Substitutions at the interface between an antibody Fv and a cupin

A lysine stood out on the largely acidic face of the target, a cupin protein, where it hydrogen-bonded to the backbone of an antibody loop. All structures and outcomes described here were computed, and none was confirmed by experiment.

The target sequence was: MSSDSDSDGDTGLDEYAAALADPGLEPGDGEVETAELVVTDDVLVKAFALGPGAELEAHDHPDSTNVFHVLEGTVTVVRGEDEEAIEAPGVVRHDRGVPHGARNETEETVIFTASLCPLPS

The starting Fv was: VH: QVQLVESGPALVKPTQTLTLTCSFSGFSLDTKGTALSWIRQPPGKALEWLALINYNDIPFYSSSLKTRLTISKDTSKSQVVLTMTNMDPVDTATYYCAREKGWLRRRKGGLDLWGRGTLVTVSS VL: QPVLTQPPSASGTPGQRVTISCSGSSSNIQFNYPSWYQQVPGTAPKLLIYGKNKRPSGVPDRFSGSKSATSASLAISGLQSEDEADYYCAATPITVVGVLVFGGGTKLTVL

Modelled complex:
Amino acid sequence: MSSDSDSDGDTGLDEYAAALADPGLEPGDGEVETAELVVTDDVLVKAFALGPGAELEAHDHPDSTNVFHVLEGTVTVVRGEDEEAIEAPGVVRHDRGVPHGARNETEETVIFTASLCPLPS
Amino acid sequence: QVQLVESGPALVKPTQTLTLTCSFSGFSLDTKGTALSWIRQPPGKALEWLALINYNDIPFYSSSLKTRLTISKDTSKSQVVLTMTNMDPVDTATYYCAREKGWLRRRKGGLDLWGRGTLVTVSS
Amino acid sequence: QPVLTQPPSASGTPGQRVTISCSGSSSNIQFNYPSWYQQVPGTAPKLLIYGKNKRPSGVPDRFSGSKSATSASLAISGLQSEDEADYYCAATPITVVGVLVFGGGTKLTVL
Repeated sequence: MSSDSDSDGDTGLDEYAAALADPGLEPGDGEVETAELVVTDDVLVKAFALGPGAELEAHDHPDSTNVFHVLEGTVTVVRGEDEEAIEAPGVVRHDRGVPHGARNETEETVIFTASLCPLPS
Repeated sequence: QVQLVESGPALVKPTQTLTLTCSFSGFSLDTKGTALSWIRQPPGKALEWLALINYNDIPFYSSSLKTRLTISKDTSKSQVVLTMTNMDPVDTATYYCAREKGWLRRRKGGLDLWGRGTLVTVSS
Repeated sequence: QPVLTQPPSASGTPGQRVTISCSGSSSNIQFNYPSWYQQVPGTAPKLLIYGKNKRPSGVPDRFSGSKSATSASLAISGLQSEDEADYYCAATPITVVGVLVFGGGTKLTVL
């Protein structure tokens, strides 16, 4: 049951909708564009839009859990030697200190969010 | 008119605490997507970002200096205050405050408004 | 700690095109689109380029920016004597928030 509280303008869904509708997330081939959707004293939610062939290079967050929510398209998530294609809708958790990256091996734009808690110090 | 003005200039002794105030006018720092940064520049050297405070009063600090820095905002006084502890002669620099718009969105805004800067000298 | 590297100097003659590079020091660190600043000696920096090659009002279109995954460039076409200044890039790593990193600066001389 969807509620009108999701349309208050105070929820993450409103910020996601604004980011997806805003023409600023229009990556070209090989490009990564980002938007910070939520920033509090302990939570970061950041949208990533990957154009065809784009790559988010492997990295880690030693003090933060990082959760990907795949919103559009199919992203190839890279974790060390392992790779997995995740089609929207999808969720992937990266524990503290686990190296991870992402690639768009498709011809379409891929959109996902990264939610980090706590903020990296 | 839209402007930023740093307090000072200042002369401090080693180990003392520096307090700088940036007075702003003609705009609000509570507007979504607005932030104010402090940047310093030692004589003849590169710009170095120190800290920012955003429209939600969330502070961010340079990792190398975070234990020495505190930034706060008082919108009712139209001021942002930076405190830097344990000053050393290497901290001698011009200190700038600067505004960023578009902070929240795509980080596509830049520092579009700068103060004139204020010289902070730490005696040897 | 992330670093943005710029050549310490660049030069050109009036009417020429000059480019100034800005690149990350680590292959594992990607940055967002940089902003570019001009600093005439003795003055505060001035924003030239932000976002995806946007210019503030009053900045002529002979200033432009470009970016690849780990590097960026400022191009100045139709070089003029008043373009002699220091130029800085600044950017945030795309996997974090809040942190701003300045390049080391480039002194541009107009011959």

Binder residues are marked HC (heavy chain) or LC (light chain), and numbering is sequential along each chain. Initially, CDR-L3 lay against that lysine, target Lys46, while the other light-chain loops and the heavy chain met surrounding acidic residues.

In round 1, the LC Pro93Thr/Thr95Ser variant was predicted to engage the target far less strongly than the starting design. In CDR-L3, LC Pro93 had grazed target Lys46 and LC Thr95 had rested against target His59. The variant could not be placed reliably. Losing proline may have loosened the loop, but the substitutions were not separated, and both were dropped.

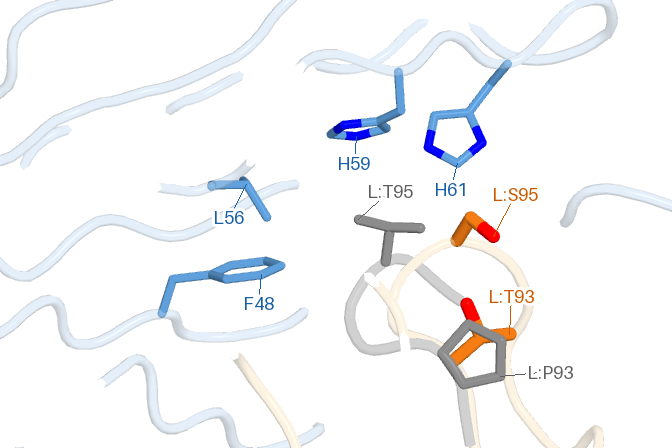
LC Pro93Thr/Thr95Ser is overlaid on the earlier pose, with old side chains gray, new ones orange and target Phe48, Leu56, His59 and His61 blue. Here and below, any dashes link polar atoms that lie close in one sampled model; the text goes by what most predictions agree on, which may be fewer bonds.

Round 2 introduced LC Ser27Lys, predicted to give a far poorer binder than the current lead, still the starting design. This CDR-L1 serine had only brushed target Glu57. Although lysine might seem to complement that acid, no dependable pose emerged, and the contacts left the loss unexplained.

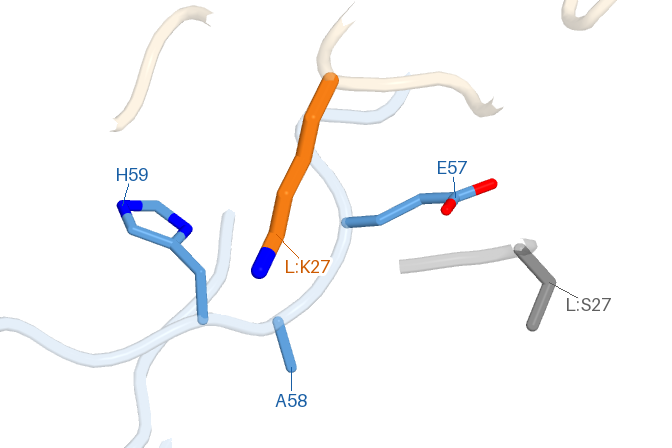
LC Ser27Lys is overlaid on the earlier pose beside target Glu57, Ala58 and His59.

In round 3, HC Arg105Thr was predicted to bind better than the current lead. The CDR-H3 arginine had formed a salt bridge with target Asp22, whereas threonine lay against target Asp8. A small neutral residue may have eased crowding of positive charge in this arginine-rich loop. The variant became the current lead.

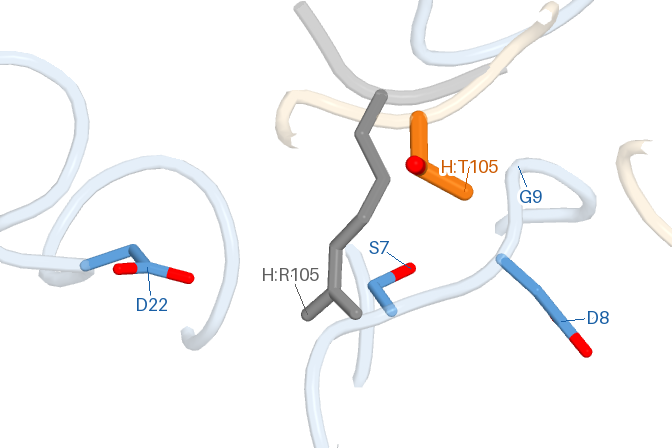
HC Arg105Thr is shown with target Ser7, Asp8, Gly9 and Asp22.

For HC Lys32Arg, in round 4, the computed binding verdict was neutral. In the current lead, this CDR-H1 lysine touched target Asp8 and paired with Asp10. Arginine instead leaned on target Glu15, which also gained a hydrogen bond from HC Tyr55. One acidic neighbourhood apparently served as well as another, and lysine was retained.

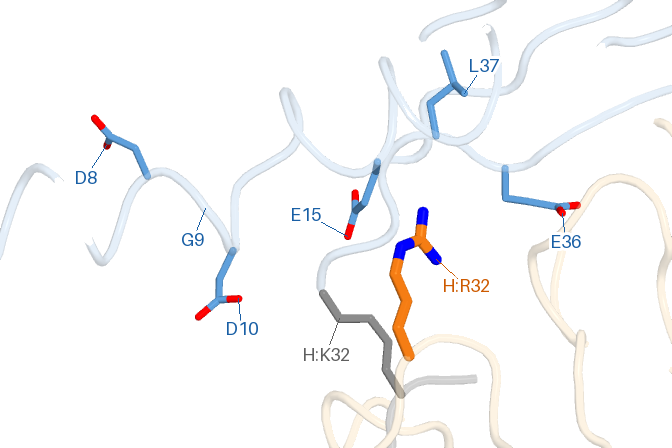
HC Lys32Arg is shown with target Asp8, Asp10, Glu15, Glu36 and Leu37.

In round 5, modelled binding strength for LC Ile94His was far lower than for the current lead. The CDR-L3 isoleucine had nestled among target Val32, Thr34, Phe48 and Leu56. Histidine kept the backbone hydrogen bond to target Lys46 but lost Phe48. Elsewhere, LC Tyr33 parted from target Glu31 and Glu33, and LC Lys52 from the backbone of target Glu26, although HC Arg106 gained contact with target Leu25. A polar ring probably suited this mostly hydrophobic patch poorly and unsettled the neighbouring loops.

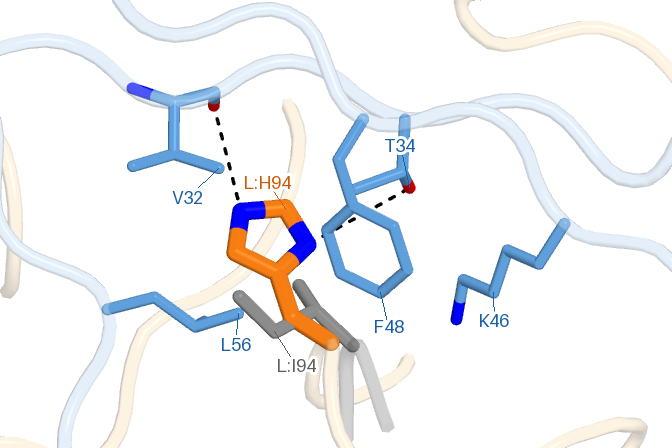
LC Ile94His is shown with target Val32, Thr34, Lys46, Phe48 and Leu56.

Once HC Ile58Tyr was made in round 6, the binder was expected to grip more loosely than the current lead. The CDR-H2 isoleucine had covered target Val39 and Thr40, while tyrosine reached to Asp41 and Leu119. HC Asn56 gained a hydrogen bond to the backbone of target Val39, but this seemingly could not replace the close aliphatic fit.

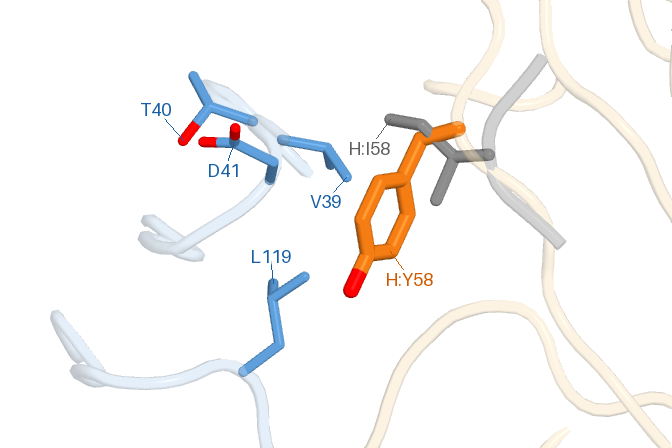
HC Ile58Tyr is shown with target Val39, Thr40, Asp41 and Leu119.

The LC Pro93Tyr variant of round 7 was predicted to engage the target far less strongly than the current lead. Proline had made only marginal contact with target Lys46, and the variant had no trustworthy placement. Together with round 1, this suggested that proline mattered by shaping CDR-L3, though the bulk of tyrosine could also have interfered.

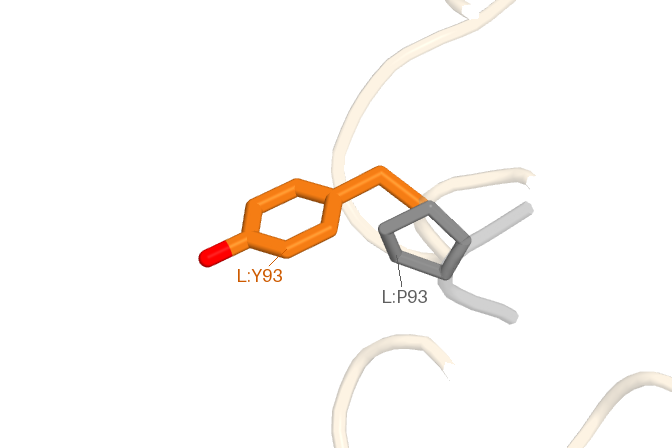
LC Pro93Tyr is shown with no target residue close enough to be drawn.

Round 8 brought LC Asn28Ser, computed to be on par with the current lead. The CDR-L1 asparagine had skimmed target Glu57, and serine skimmed both Glu57 and Ala58. This peripheral position appeared to accept either small polar residue, and asparagine stayed.

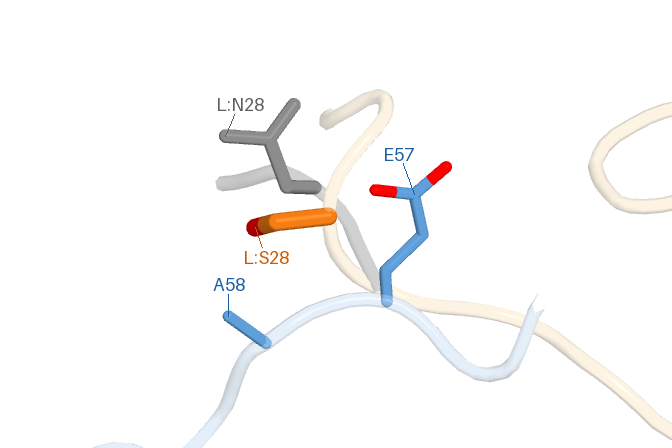
LC Asn28Ser is shown with target Glu57 and Ala58.

In round 9, HC Arg106Pro/LC Val99Leu was predicted to bind better than the current lead. In CDR-H3, the arginine's salt bridge to target Asp22 gave way to proline packing against target Ala19, Leu25 and Ala35, and HC Lys32 gained contact with target Glu15. Neither residue at LC position 99, in CDR-L3, touched the target consistently. The new nonpolar contacts offered a plausible explanation, but neither substitution was tested alone. Both were carried forward in the new lead.

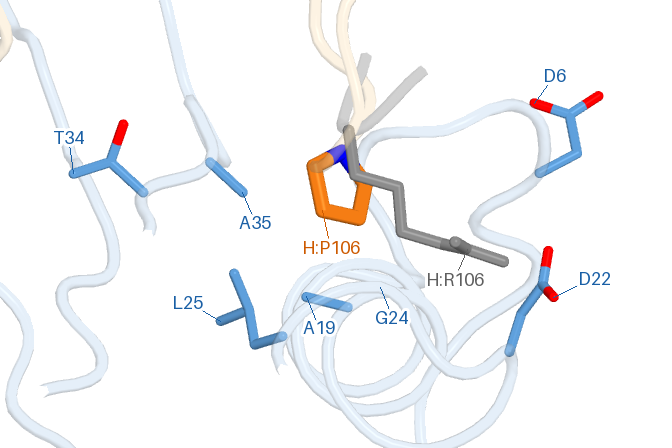
HC Arg106Pro is shown with target Ala19, Asp22, Leu25 and Ala35.

When HC Lys32Arg recurred in round 10, the predicted binding verdict was neutral. Arginine preserved the lysine's salt bridge with target Glu15 and added a hydrogen bond to the backbone of target Leu37, while HC Pro106 lost target Ala35. Either cation seemed adequate, and the current lead was unchanged.

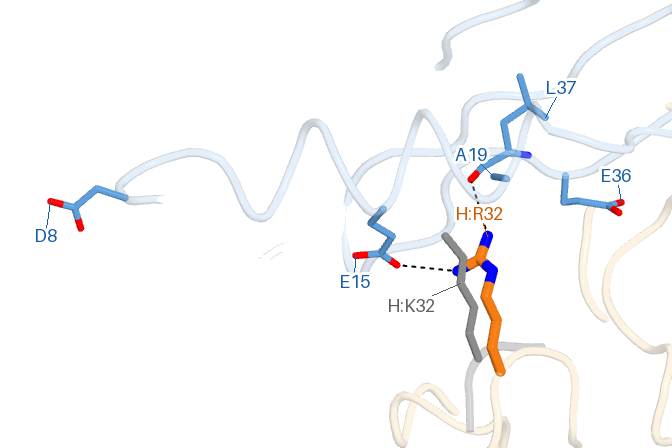
HC Lys32Arg is shown with target Asp8, Glu15, Ala19, Glu36 and Leu37.

In round 11, computed binding strength for HC Asn54Leu was about level with the current lead. The CDR-H2 asparagine had scarcely reached target Val39, whereas leucine settled against it, as did HC Phe60. HC Trp103 and Lys108 engaged target Glu36, but LC Lys52 lost its hydrogen bond to the backbone of target Glu26. The added contacts brought no evident net benefit, and the substitution was not kept.

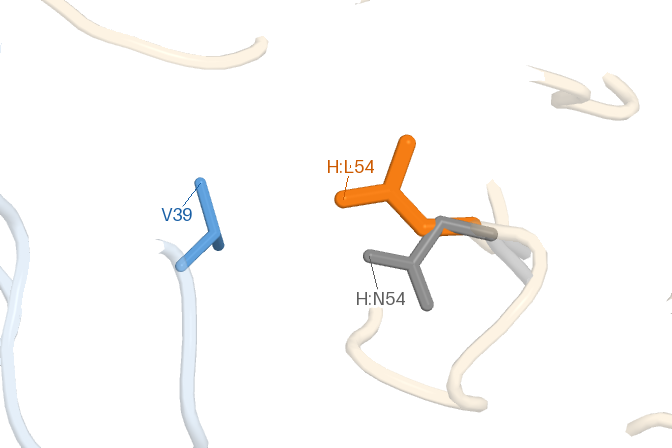
HC Asn54Leu is shown with target Val39.

With LC Tyr33Phe/Thr92Arg in round 12, the binder was expected to hold the target more loosely than the current lead. In CDR-L1, phenylalanine still lay against target Glu33 but lacked the hydroxyl that had bonded to Glu31 and Glu33. LC position 92, in CDR-L3, made no lasting contact before or after. The pose shifted: HC Tyr55 and Trp103 bonded to target Glu36 and HC Thr105 met target Ala35, while HC Lys32 left target Glu15 and HC Pro106 left target Leu25. The missing hydroxyl was a plausible cause, but an indirect effect of arginine could not be excluded.

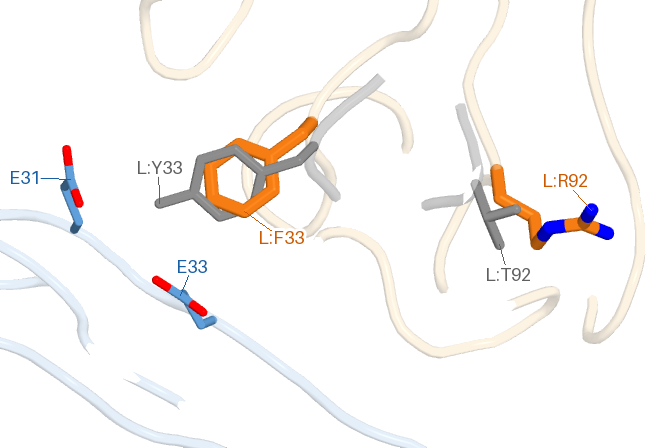
LC Tyr33Phe/Thr92Arg is shown with target Glu31 and Glu33.

In round 13, the HC Pro106Leu variant was predicted to engage the target less strongly than the current lead. Leucine kept target Leu25 and reached Gly24 but gave up Ala19 and Ala35. Hydrophobicity alone therefore seemed insufficient, and the compact ring or constrained backbone of proline probably contributed.

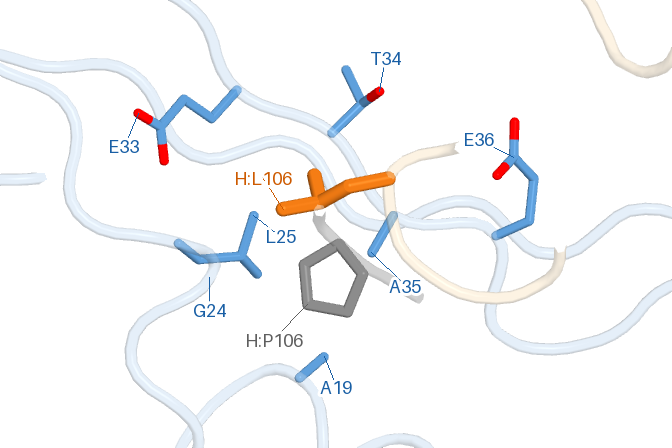
HC Pro106Leu is shown with target Ala19, Gly24, Leu25 and Ala35.

Round 14 introduced HC Arg107Asn, modelled as binding on par with the current lead. The CDR-H3 arginine had hydrogen-bonded to the backbone of target Pro23, whereas asparagine just grazed target Glu33. New hydrogen bonds joined the backbones of HC Leu104 and target Glu36, and linked LC Asn32 to target Thr34, while HC Pro106 lost target Leu25 and Ala35. These changes may have cancelled out, and arginine remained.

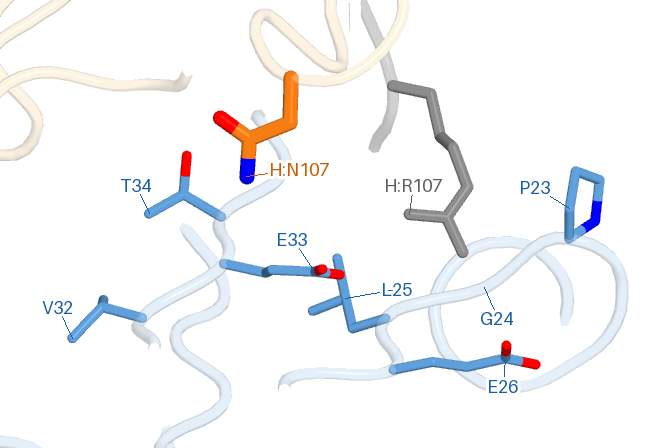
HC Arg107Asn is shown with target Pro23, Leu25, Glu33 and Thr34.

In round 15, predicted binding strength for HC Ile58Arg was far lower than for the current lead. Arginine retained the isoleucine's contacts with target Val39, Thr40 and Asp41 and added a salt bridge to Asp41, so the contacts did not explain the loss. Taken with round 6, the result suggested a preference for a compact nonpolar side chain over larger, more polar ones.

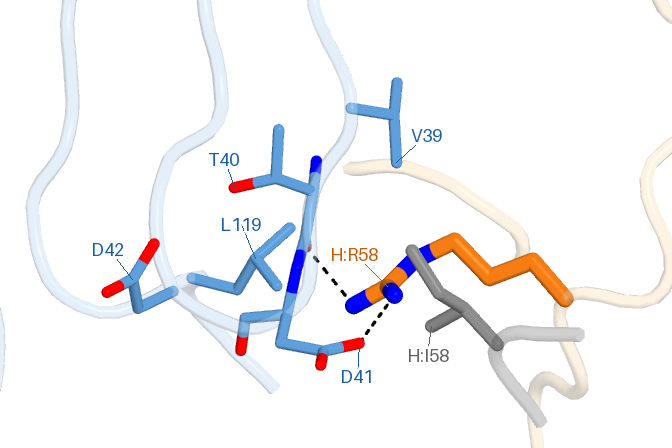
HC Ile58Arg is shown with target Val39, Thr40, Asp41, Asp42 and Leu119.

The best design overall came from round 9 and carried HC Arg105Thr/HC Arg106Pro/LC Val99Leu. It was predicted to bind far better than the starting Fv, with moderate confidence in the modelled interface.

Its sequence was: VH: QVQLVESGPALVKPTQTLTLTCSFSGFSLDTKGTALSWIRQPPGKALEWLALINYNDIPFYSSSLKTRLTISKDTSKSQVVLTMTNMDPVDTATYYCAREKGWLTPRKGGLDLWGRGTLVTVSS VL: QPVLTQPPSASGTPGQRVTISCSGSSSNIQFNYPSWYQQVPGTAPKLLIYGKNKRPSGVPDRFSGSKSATSASLAISGLQSEDEADYYCAATPITVVGLLVFGGGTKLTVL

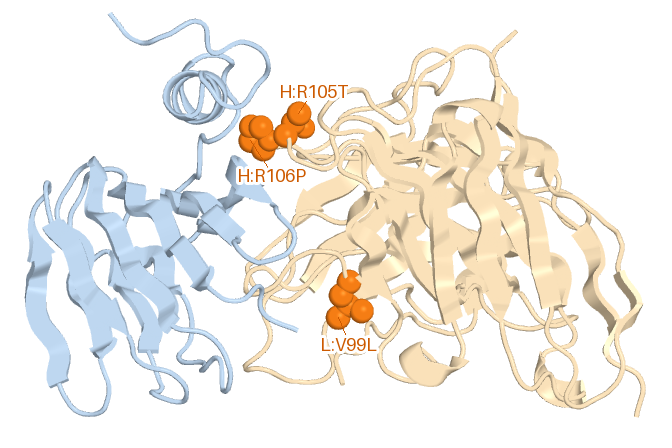
The final complex is shown with the target pale blue, the binder pale orange and side chains that differ from the start as orange spheres.

In the light chain, the predictions favored aliphatic LC Ile94 against target Val32, Thr34 and Leu56, with LC Pro93 probably shaping the backbone that met target Lys46. They also favored designs in which LC Tyr33 and Lys52 offered a hydroxyl and a positive charge to target Glu31 and Glu33. In the heavy chain, they favored compact, nonpolar HC Ile58 over target Val39 and Thr40, neutral HC Thr105, and HC Pro106 beside target Ala19, Leu25 and Ala35, with either lysine or arginine at HC position 32 near target Glu15. They disfavored replacing either proline, placing histidine at LC position 94 or lysine at LC position 27, and enlarging HC Ile58. Acidic as this target was, the predictions favored well-fitted nonpolar side chains over additional positive charge.